Designing a minibinder against a DinB-like domain-containing protein

The target is a DinB-like domain-containing protein from Chloroflexota.

Target sequence: MSDASVLRAATPRPELIRTLAATPELVEAMLLSASETSLDTAVPGEWSARVVTAHLRDDEFMVMRLRLERMLVEDAPALVPFDESAWAASRWTGRDTIDDLVADLRMQRAASLHILTRLSDADWVRLGTQPEIGTFDIHWWVEHWVRHDVNHLDQVATSLGLTR

Starting binder sequence: MSFDDFSLEEVVEFLIRLVKLFYRRAQFLKENDSPDYDDFVDEFDYAFKRIDTFALAYFLDDDSADVLKELFKKFKEFFKEMFKERD

Co-folded model of the target and the binder:
């Protein structure tokens, strides 16, 4: 049996937290500048700004914060994959108002930040496993979380025709 | 952003939408005969405990905490009825 490498991160933890704290404000600013029609415009095979924003809201609770919470209380838990594309394809038909999405995302991120700002040094090195990712610590997971935010912010901006 | 910026009403509305999110995911997994359904129900129980802790950690006022405790109790009862036939 070979030993698996543990995925770790180098980005300073306060920088990661500061970046996560900014995401809801950035999303809100972009969406408030957009027409209702542009919120649902998408190149075939791509997500609209509304779908990306709903994904950010859903993913926070279903994946990002949930995995953090499990890694804090369990020893290297086996984490469940989440099929975000199947979820988006089956359930999002324009039911989410932008006001509700932004309010939900802000509240969800506040809950996540409450946890993140209280982590001890020992907490940051706790492990989780996921079959598509491998083994990682909380530091790596939070860095992944930041990259996920940045990628989707770019996606929203591109979908709306905004320059970053 | 901290929970100090949110009213009790905003927290309640957030919790209601969060419960709806869990309900929609449970429906999706069940409707598609997903092998992930049982794991989700187990993760839901864990996640719902964390919502309890989350909401109570931010409210210092005893009356507000009691409102949230009763709301969570009703949500837990609702989800137990929804999933009581799980095998």
């Amino acid at each position: 049996m070979s030993d698996a490498s543990v995925l770790r991160a180098a980005t300073p933890r306060p920088e990661l937290i500061r970046t996560l704290a900014a995401t809801p404000e950035l999303v809100e600013a972009m969406l408030l500048s957009a027409s209702e029609t542009s919120l649902d415009t998408a190149v075939p095979g791509e997500w609209s700004a509304r779908v990306v924003t709903a994904h950010l809201r859903d993913d926070e609770f279903m994946v990002m914060r949930l995995r953090l919470e499990r890694m804090l209380v369990e020893d290297a838990p086996a984490l469940v994959p989440f099929d975000e594309s199947a979820w988006a394809a089956s359930r999002w038909t324009g039911r989410d108002t932008i006001d509700d999405l932004v309010a939900d995302l802000r509240m969800q991120r506040a809950a996540s930040l409450h946890i993140l700002t209280r982590l001890s040094d020992a907490d940051w090195v706790r492990l989780g496993t996921q079959p598509e990712i491998g083994t990682f610590d909380i530091h790596w997971w939070v860095e992944h979380w930041v990259r996920h935010d940045v990628n989707h912010l770019d996606q929203v901006a591109t979908s709306l025709g905004l320059t970053r | 952003m901290s929970f100090d910026d949110f009213s009790l009403e905003e927290v309640v509305e957030f919790l209601i939408r969060l419960v709806k999110l869990f309900y929609r995911r449970a429906q999706f997994l069940k409707e598609n005969d997903s092998p992930d359904y049982d794991d989700f129900v187990d993760e839901f129980d864990y996640a719902f405990k964390r919502i309890d802790t989350f909401a109570l950690a931010y409210f210092l006022d005893d009356d507000s905490a009691d409102v949230l405790k009763e709301l969570f109790k009703k949500f837990k009862e609702f989800f137990k009825e929804m999933f009581k036939e799980r095998d």

Every structure and every verdict on binding here comes from computational prediction, not measurement.

1. The first variant changes the binder's phenylalanine 6 to methionine, leucine 21 to isoleucine, alanine 47 to leucine and alanine 57 to arginine. The starting design, our initial baseline, has no reliable placement on the target, so its contacts are unknown. The result is a predicted loss. The variant cannot be placed reliably either, leaving no contacts to explain the difference.

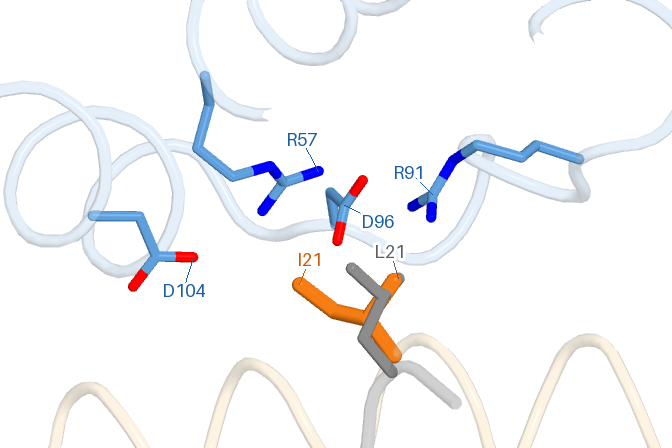
Leucine 21 to isoleucine, with the old binder overlaid on the new pose, the old side chain in gray, the new in orange, and target Arg57, Arg91, Asp96 and Asp104 in blue. These views use one predicted model apiece and draw its polar contacts as dashes; the discussion ignores those that don't recur across predictions.

2. Alanine 47 to lysine alters a helix 2 position with no established partners. Predicted binding is essentially unchanged. The lysine lies against target Phe61 and Met62, but this brings no evident benefit, and the starting design remains the baseline.

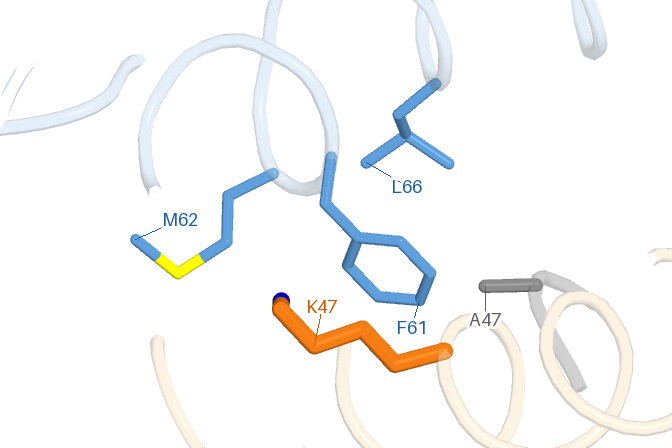
Alanine 47 to lysine, with target Phe61, Met62 and Leu66.

3. This variant combines phenylalanine 14 to threonine and arginine 25 to tyrosine in helix 1 with tyrosine 46 to phenylalanine and leucine 56 to isoleucine in helix 2. The old residues have no assignable contacts. A large predicted gain follows, and all four changes enter the baseline. Binder Thr14 hydrogen-bonds to target Asp104 and touches Met107. Binder Tyr25 rests against target Met62, Phe82 and Trp87 and hydrogen-bonds to the backbone of Asp83. Binder Phe46 meets target Leu66, Glu69, Arg70 and Val73, while binder Ile56 has no persistent partner. The helices apparently acquire several anchors, although no single change can take the credit.

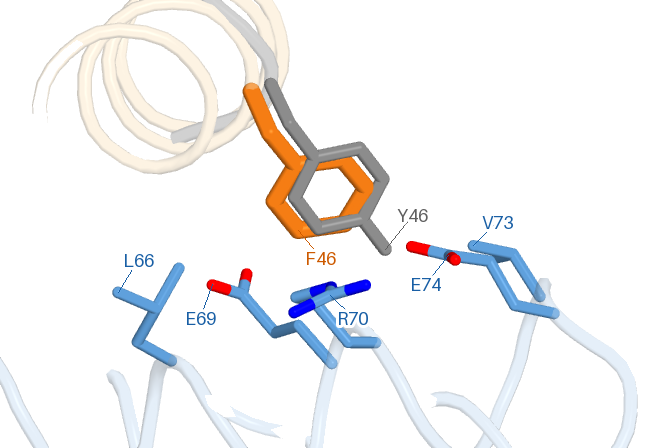
Tyrosine 46 to phenylalanine, with target Leu66, Glu69, Arg70, Val73 and Glu74.

4. Glutamate 13 to lysine reverses a charge on helix 1, at a position with no regular target contact. The change is predicted to improve binding and is carried forward. The lysine also lacks a partner, so contacts do not explain the gain. One possibility is that a less negative helix better suits the target's acidic Asp100 and Asp104 at a distance.

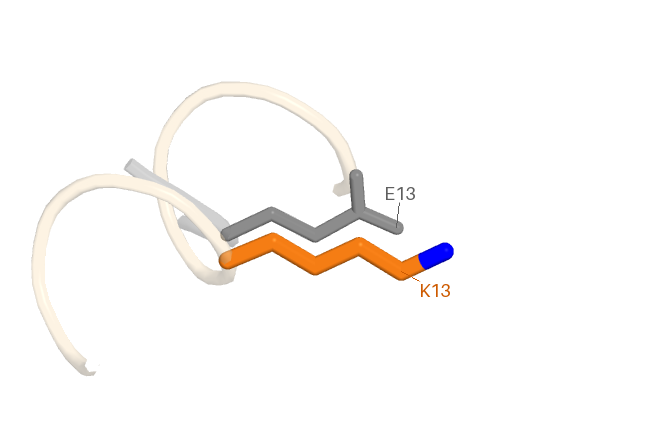
Glutamate 13 to lysine, with no target residue near enough to draw.

5. Phenylalanine 6 to lysine replaces a loop residue that rests on target Arg106, Met107 and Ala110. This is predicted to destabilize the complex severely. The lysine finds no lasting partner; binder Phe3 also leaves target His114, and binder Leu21 leaves target Phe61. The ring probably secures the loop through nonpolar packing that a charged side chain cannot reproduce.

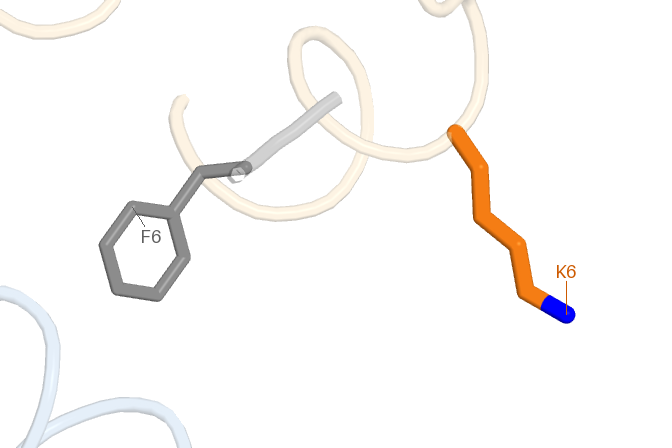
Phenylalanine 6 to lysine, with the old binder overlaid on the new pose and no target residue within drawing range.

6. Phenylalanine 46 to tyrosine restores a hydroxyl to the ring lying against target Leu66, Glu69, Arg70 and Val73. The predicted loss is large. The tyrosine hydrogen-bonds to target Glu74 but gives up Glu69 and Val73, and binder Leu21 moves off target Arg57 and Phe61. Accommodating the hydroxyl seems to shift the wider interface. This reversal also suggests that binder Phe46 contributes to the gain in variant 3.

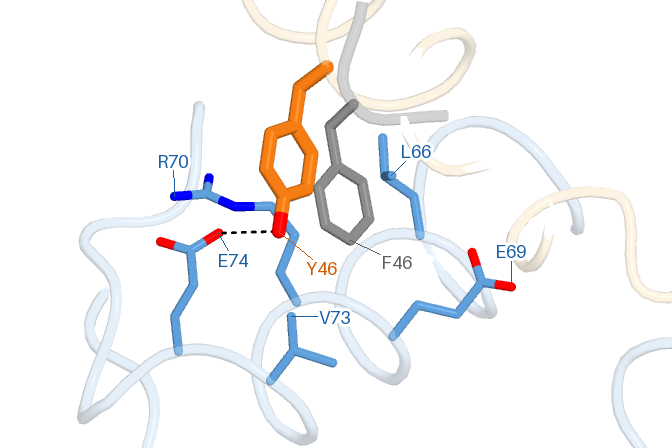
Phenylalanine 46 to tyrosine, with target Leu66, Glu69, Arg70, Val73 and Glu74.

7. Leucine 18 to alanine shortens a helix 1 side chain that touches target Phe61 and Gln108. The change is predicted to stabilize the complex and joins the baseline. The alanine still meets target Phe61, while binder Thr14 now reaches target Gln108 and binder Phe54 reaches target Ala111. Some packing on target Met62 and Leu66 is lost, but the smaller residue may let the helices settle more comfortably.

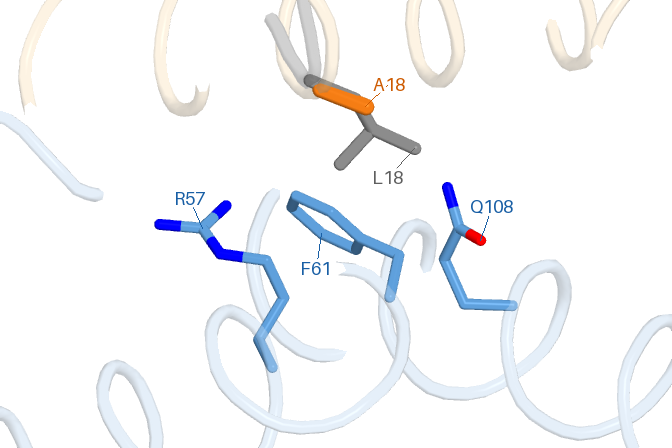
Leucine 18 to alanine, with target Arg57, Phe61 and Gln108.

8. Tyrosine 58 to asparagine removes a helix 2 ring that leans on target His114. Predicted binding holds level, and the baseline keeps its tyrosine. The asparagine touches the same histidine and adds a hydrogen bond, suggesting that either side chain can serve here.

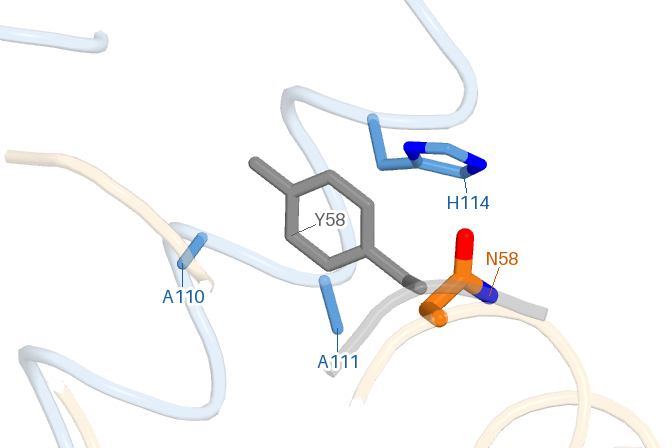
Tyrosine 58 to asparagine, with target Ala110, Ala111 and His114.

9. The changes are threonine 14 to leucine, aspartate 39 to asparagine, phenylalanine 54 to tyrosine and phenylalanine 59 to leucine. The threonine hydrogen-bonds to target Asp104; the others touch target Val80, Ala111 and Met107, respectively. Together they are predicted to impair binding greatly. Binder Leu14 keeps the packing but cannot make the hydrogen bond, and binder Asn39 retains target Val80. Binder Tyr54 and Leu59 merely graze target Glu69 and Met107, respectively. The missing bond and looser packing may both contribute.

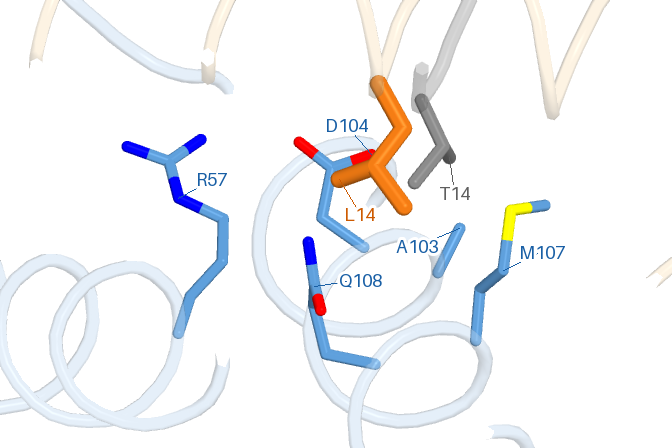
Threonine 14 to leucine, with target Asp104, Met107 and Gln108 among its surroundings.

10. This variant takes leucine 21 to aspartate, aspartate 36 to glutamate, phenylalanine 46 to histidine and phenylalanine 54 to leucine. On the target, the first position covers Arg57, Asp58 and Phe61; the second Pro81; the third Glu69, Arg70 and Val73; and the fourth Ala111. A large predicted loss results. Binder Asp21 forms salt bridges with target Arg57 and Arg95 but sits near the target's like-charged Asp58 and Asp96. The other new residues make little or no contact. The salt bridges apparently cannot offset the repulsion and lost packing.

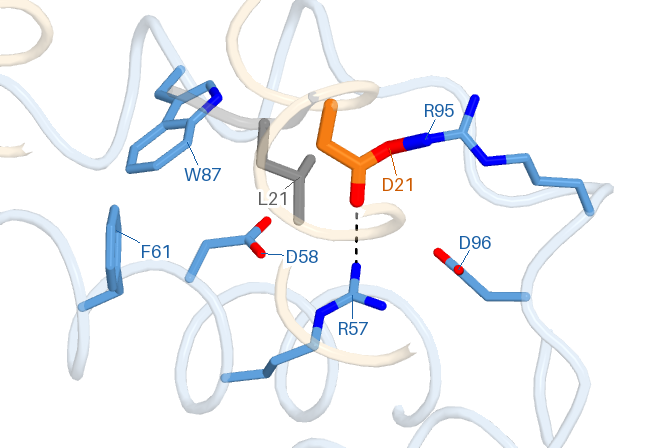
Leucine 21 to aspartate, with target Arg57, Asp58, Phe61, Trp87, Arg95 and Asp96.

11. Phenylalanine 3 to alanine accompanies tyrosine 25 to lysine, glutamate 43 to glutamine and arginine 50 to glutamine. The phenylalanine brushes target Ala110 and His114, and the tyrosine engages target Phe82, Asp83 and Trp87. The glutamate and arginine form salt bridges with target Arg70 and Glu69, respectively. The combination is predicted to impair binding. Both salt bridges disappear, as do hydrogen bonds to the target backbone at Val80 and Asp83. The lysine still packs and the glutamines form hydrogen bonds, but these seem to be weaker substitutes.

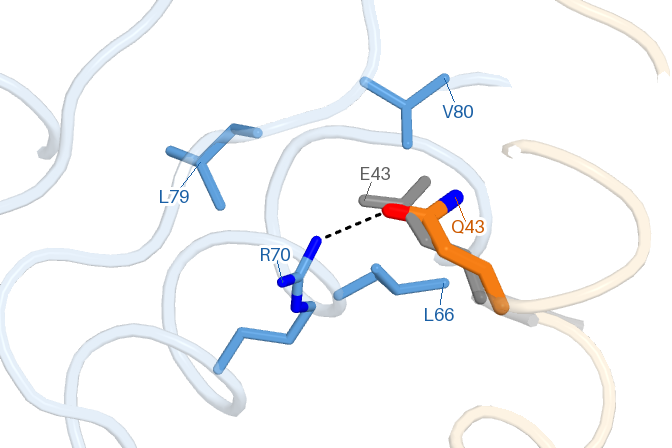
Glutamate 43 to glutamine, with target Leu66, Arg70, Leu79 and Val80.

12. Here the changes are aspartate 4 to glutamate, leucine 15 to methionine, arginine 17 to glutamine and arginine 50 to glutamine. The aspartate has no regular partner, and the leucine touches target Met107. Binder Arg17 pairs with target Asp100 and Asp104, and binder Arg50 with target Glu69. The outcome is a predicted loss. Binder Glu4 and Met15 make no lasting contact, and neither glutamine can form a salt bridge. Lost charge pairing is a plausible cause, though it is not isolated.

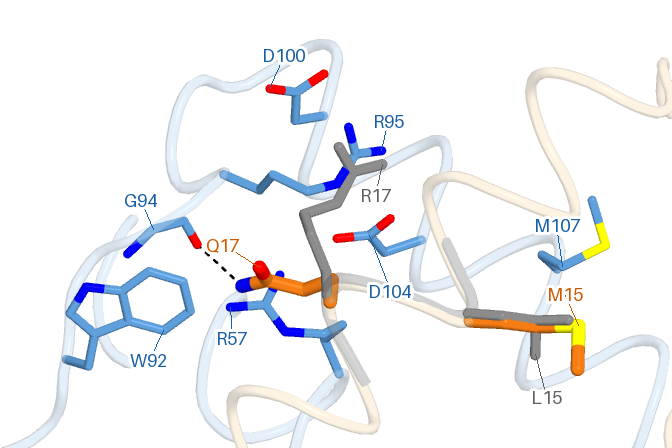
Arginine 17 to glutamine and leucine 15 to methionine, with target residues including Arg57, Asp100, Asp104 and Met107.

13. Arginine 24 to glycine removes a helix 1 side chain lying on target Trp87. There is no appreciable predicted change, so the baseline stands. The glycine hardly reaches the tryptophan, while binder Tyr58 picks up target Ala111. The arginine's contact appears dispensable, perhaps because binder Tyr25 and Phe28 also cover that tryptophan.

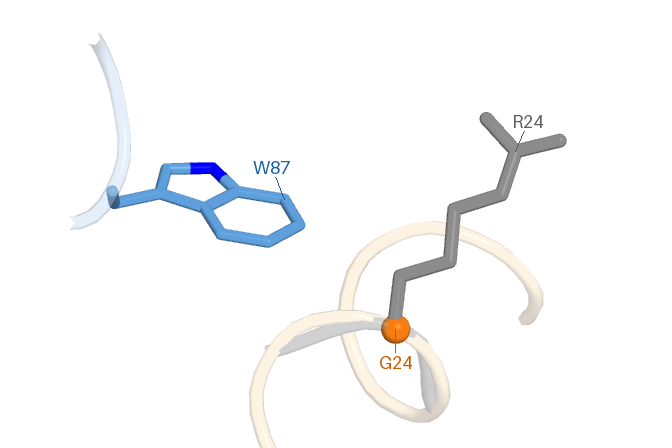
Arginine 24 to glycine, with target Trp87.

14. Tyrosine 25 to isoleucine replaces the residue that meets target Phe82 and Trp87 and hydrogen-bonds to the Asp83 backbone. It is predicted to destabilize the complex sharply. The isoleucine touches target Met62, Phe82 and Trp87 but loses the hydrogen bond. Binder Leu21 also leaves target Arg57 and Phe61, and binder Phe22 leaves target Leu66. Packing alone seems insufficient here, consistent with the lysine in variant 11; the ring's shape, its hydroxyl or both may matter.

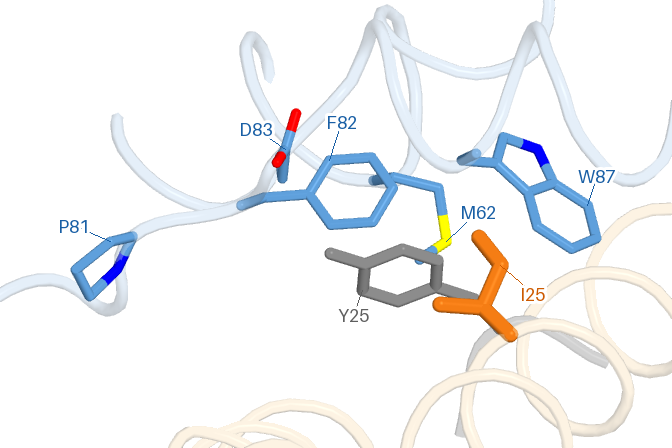
Tyrosine 25 to isoleucine, with target Met62, Pro81, Phe82, Asp83 and Trp87.

15. This variant joins leucine 15 to methionine, aspartate 39 to glutamate, arginine 50 to lysine and alanine 57 to serine. The first three positions contact target Met107, Val80 and Glu69, respectively; the alanine has no consistent partner. A predicted loss follows. Binder Met15 and Ser57 stay clear of the target, and binder Glu39 keeps its neighbor. Binder Lys50 touches target Glu69 without a salt bridge, and binder Glu43 loses its bond to the target Val80 backbone. Conserving charge may not conserve the geometry these polar contacts need.

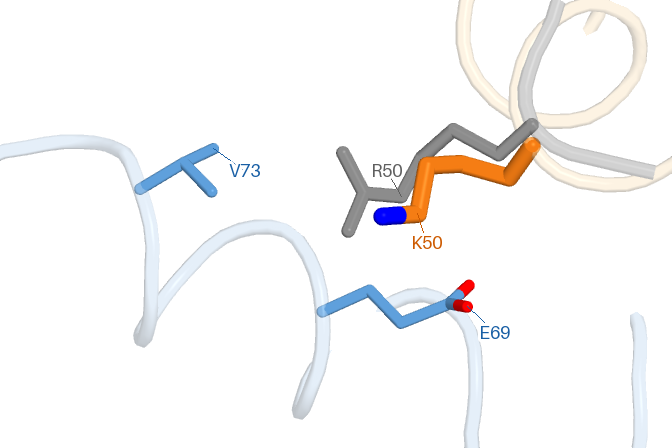
Arginine 50 to lysine, with target Glu69 and Val73.

16. Arginine 17 to lysine comes with phenylalanine 22 to asparagine, arginine 24 to glutamine and alanine 47 to valine. On the target, the first position pairs with Asp100 and Asp104; the second covers Phe61, Met62 and Leu66; the third meets Trp87; and the fourth skims Leu66. The set is predicted to impair binding severely. The lysine keeps the salt bridges, the glutamine keeps its partner, and the valine meets target Phe61 and Leu66. Binder Asn22, however, retains only target Phe61, and several contacts elsewhere vanish. Losing the ring over this hydrophobic patch is the likeliest cause, but it is not tested alone.

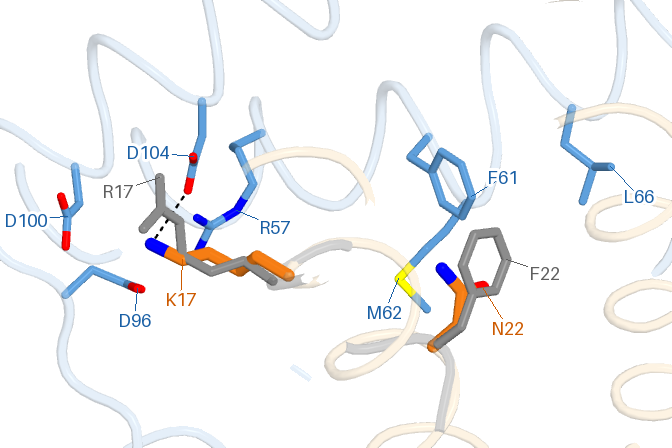
Arginine 17 to lysine and phenylalanine 22 to asparagine, with target residues including Phe61, Met62, Leu66, Asp100 and Asp104.

17. Phenylalanine 59 to methionine alters a helix 2 residue touching target Met107. The prediction scarcely moves, and the change is not kept. The methionine has no persistent partner, which suggests that the original contact contributes little.

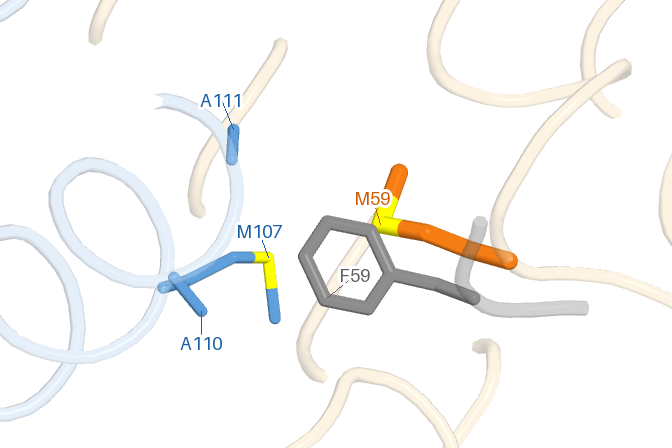
Phenylalanine 59 to methionine, with target Met107, Ala110 and Ala111.

18. Leucine 15 to phenylalanine enlarges a helix 1 residue that also rests on target Met107. Predicted binding stays about the same, and the baseline keeps leucine. The ring makes no sustained contact, so this interaction seems expendable, and the predicted losses in variants 12 and 15 more likely arise at other positions.

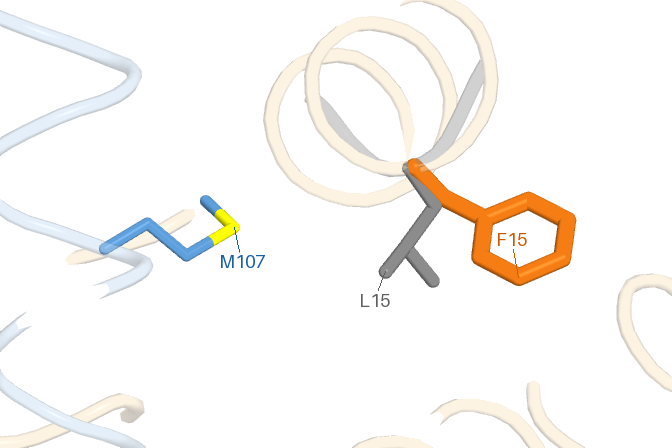
Leucine 15 to phenylalanine, with target Met107.

The best design overall is variant 7, a large predicted gain over the start, with a confidently modelled interface. It carries glutamate 13 to lysine, phenylalanine 14 to threonine, leucine 18 to alanine, arginine 25 to tyrosine, tyrosine 46 to phenylalanine and leucine 56 to isoleucine.

Final binder sequence: MSFDDFSLEEVVKTLIRAVKLFYRYAQFLKENDSPDYDDFVDEFDFAFKRIDTFAIAYFLDDDSADVLKELFKKFKEFFKEMFKERD

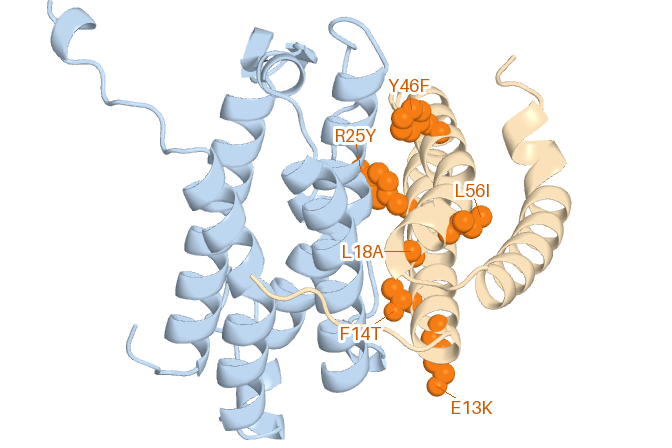
The final complex, with the target in pale blue, the binder in pale orange and side chains that differ from the start as orange spheres.

The predictions most clearly favor three aromatic anchors on the binder: Phe6 against target Met107 and Ala110, Tyr25 against target Phe82 and Trp87 with a hydrogen bond to the Asp83 backbone, and Phe46 against target Glu69, Arg70 and Val73. Single changes also favor a small alanine over leucine at binder position 18, and lysine over glutamate at 13.

Grouped changes give less certain support for hydrophobic binder Leu21 and Phe22 around target Phe61, binder Phe54 on target Ala111, and a small hydrogen-bonding residue at binder position 14. They also point to complementary charges: binder Arg17 with target Asp100 and Asp104, binder Glu43 with target Arg70, and binder Arg50 with target Glu69. Binder positions 15, 24, 58 and 59 tolerate the single changes tried.

The predictions argue against lysine at binder position 6, isoleucine at 25 and a hydroxyl on the ring at 46, and more tentatively against polar residues at 21 and 22. At the anchors, they favor preserving the existing fit over trading it for a new hydrogen bond or salt bridge.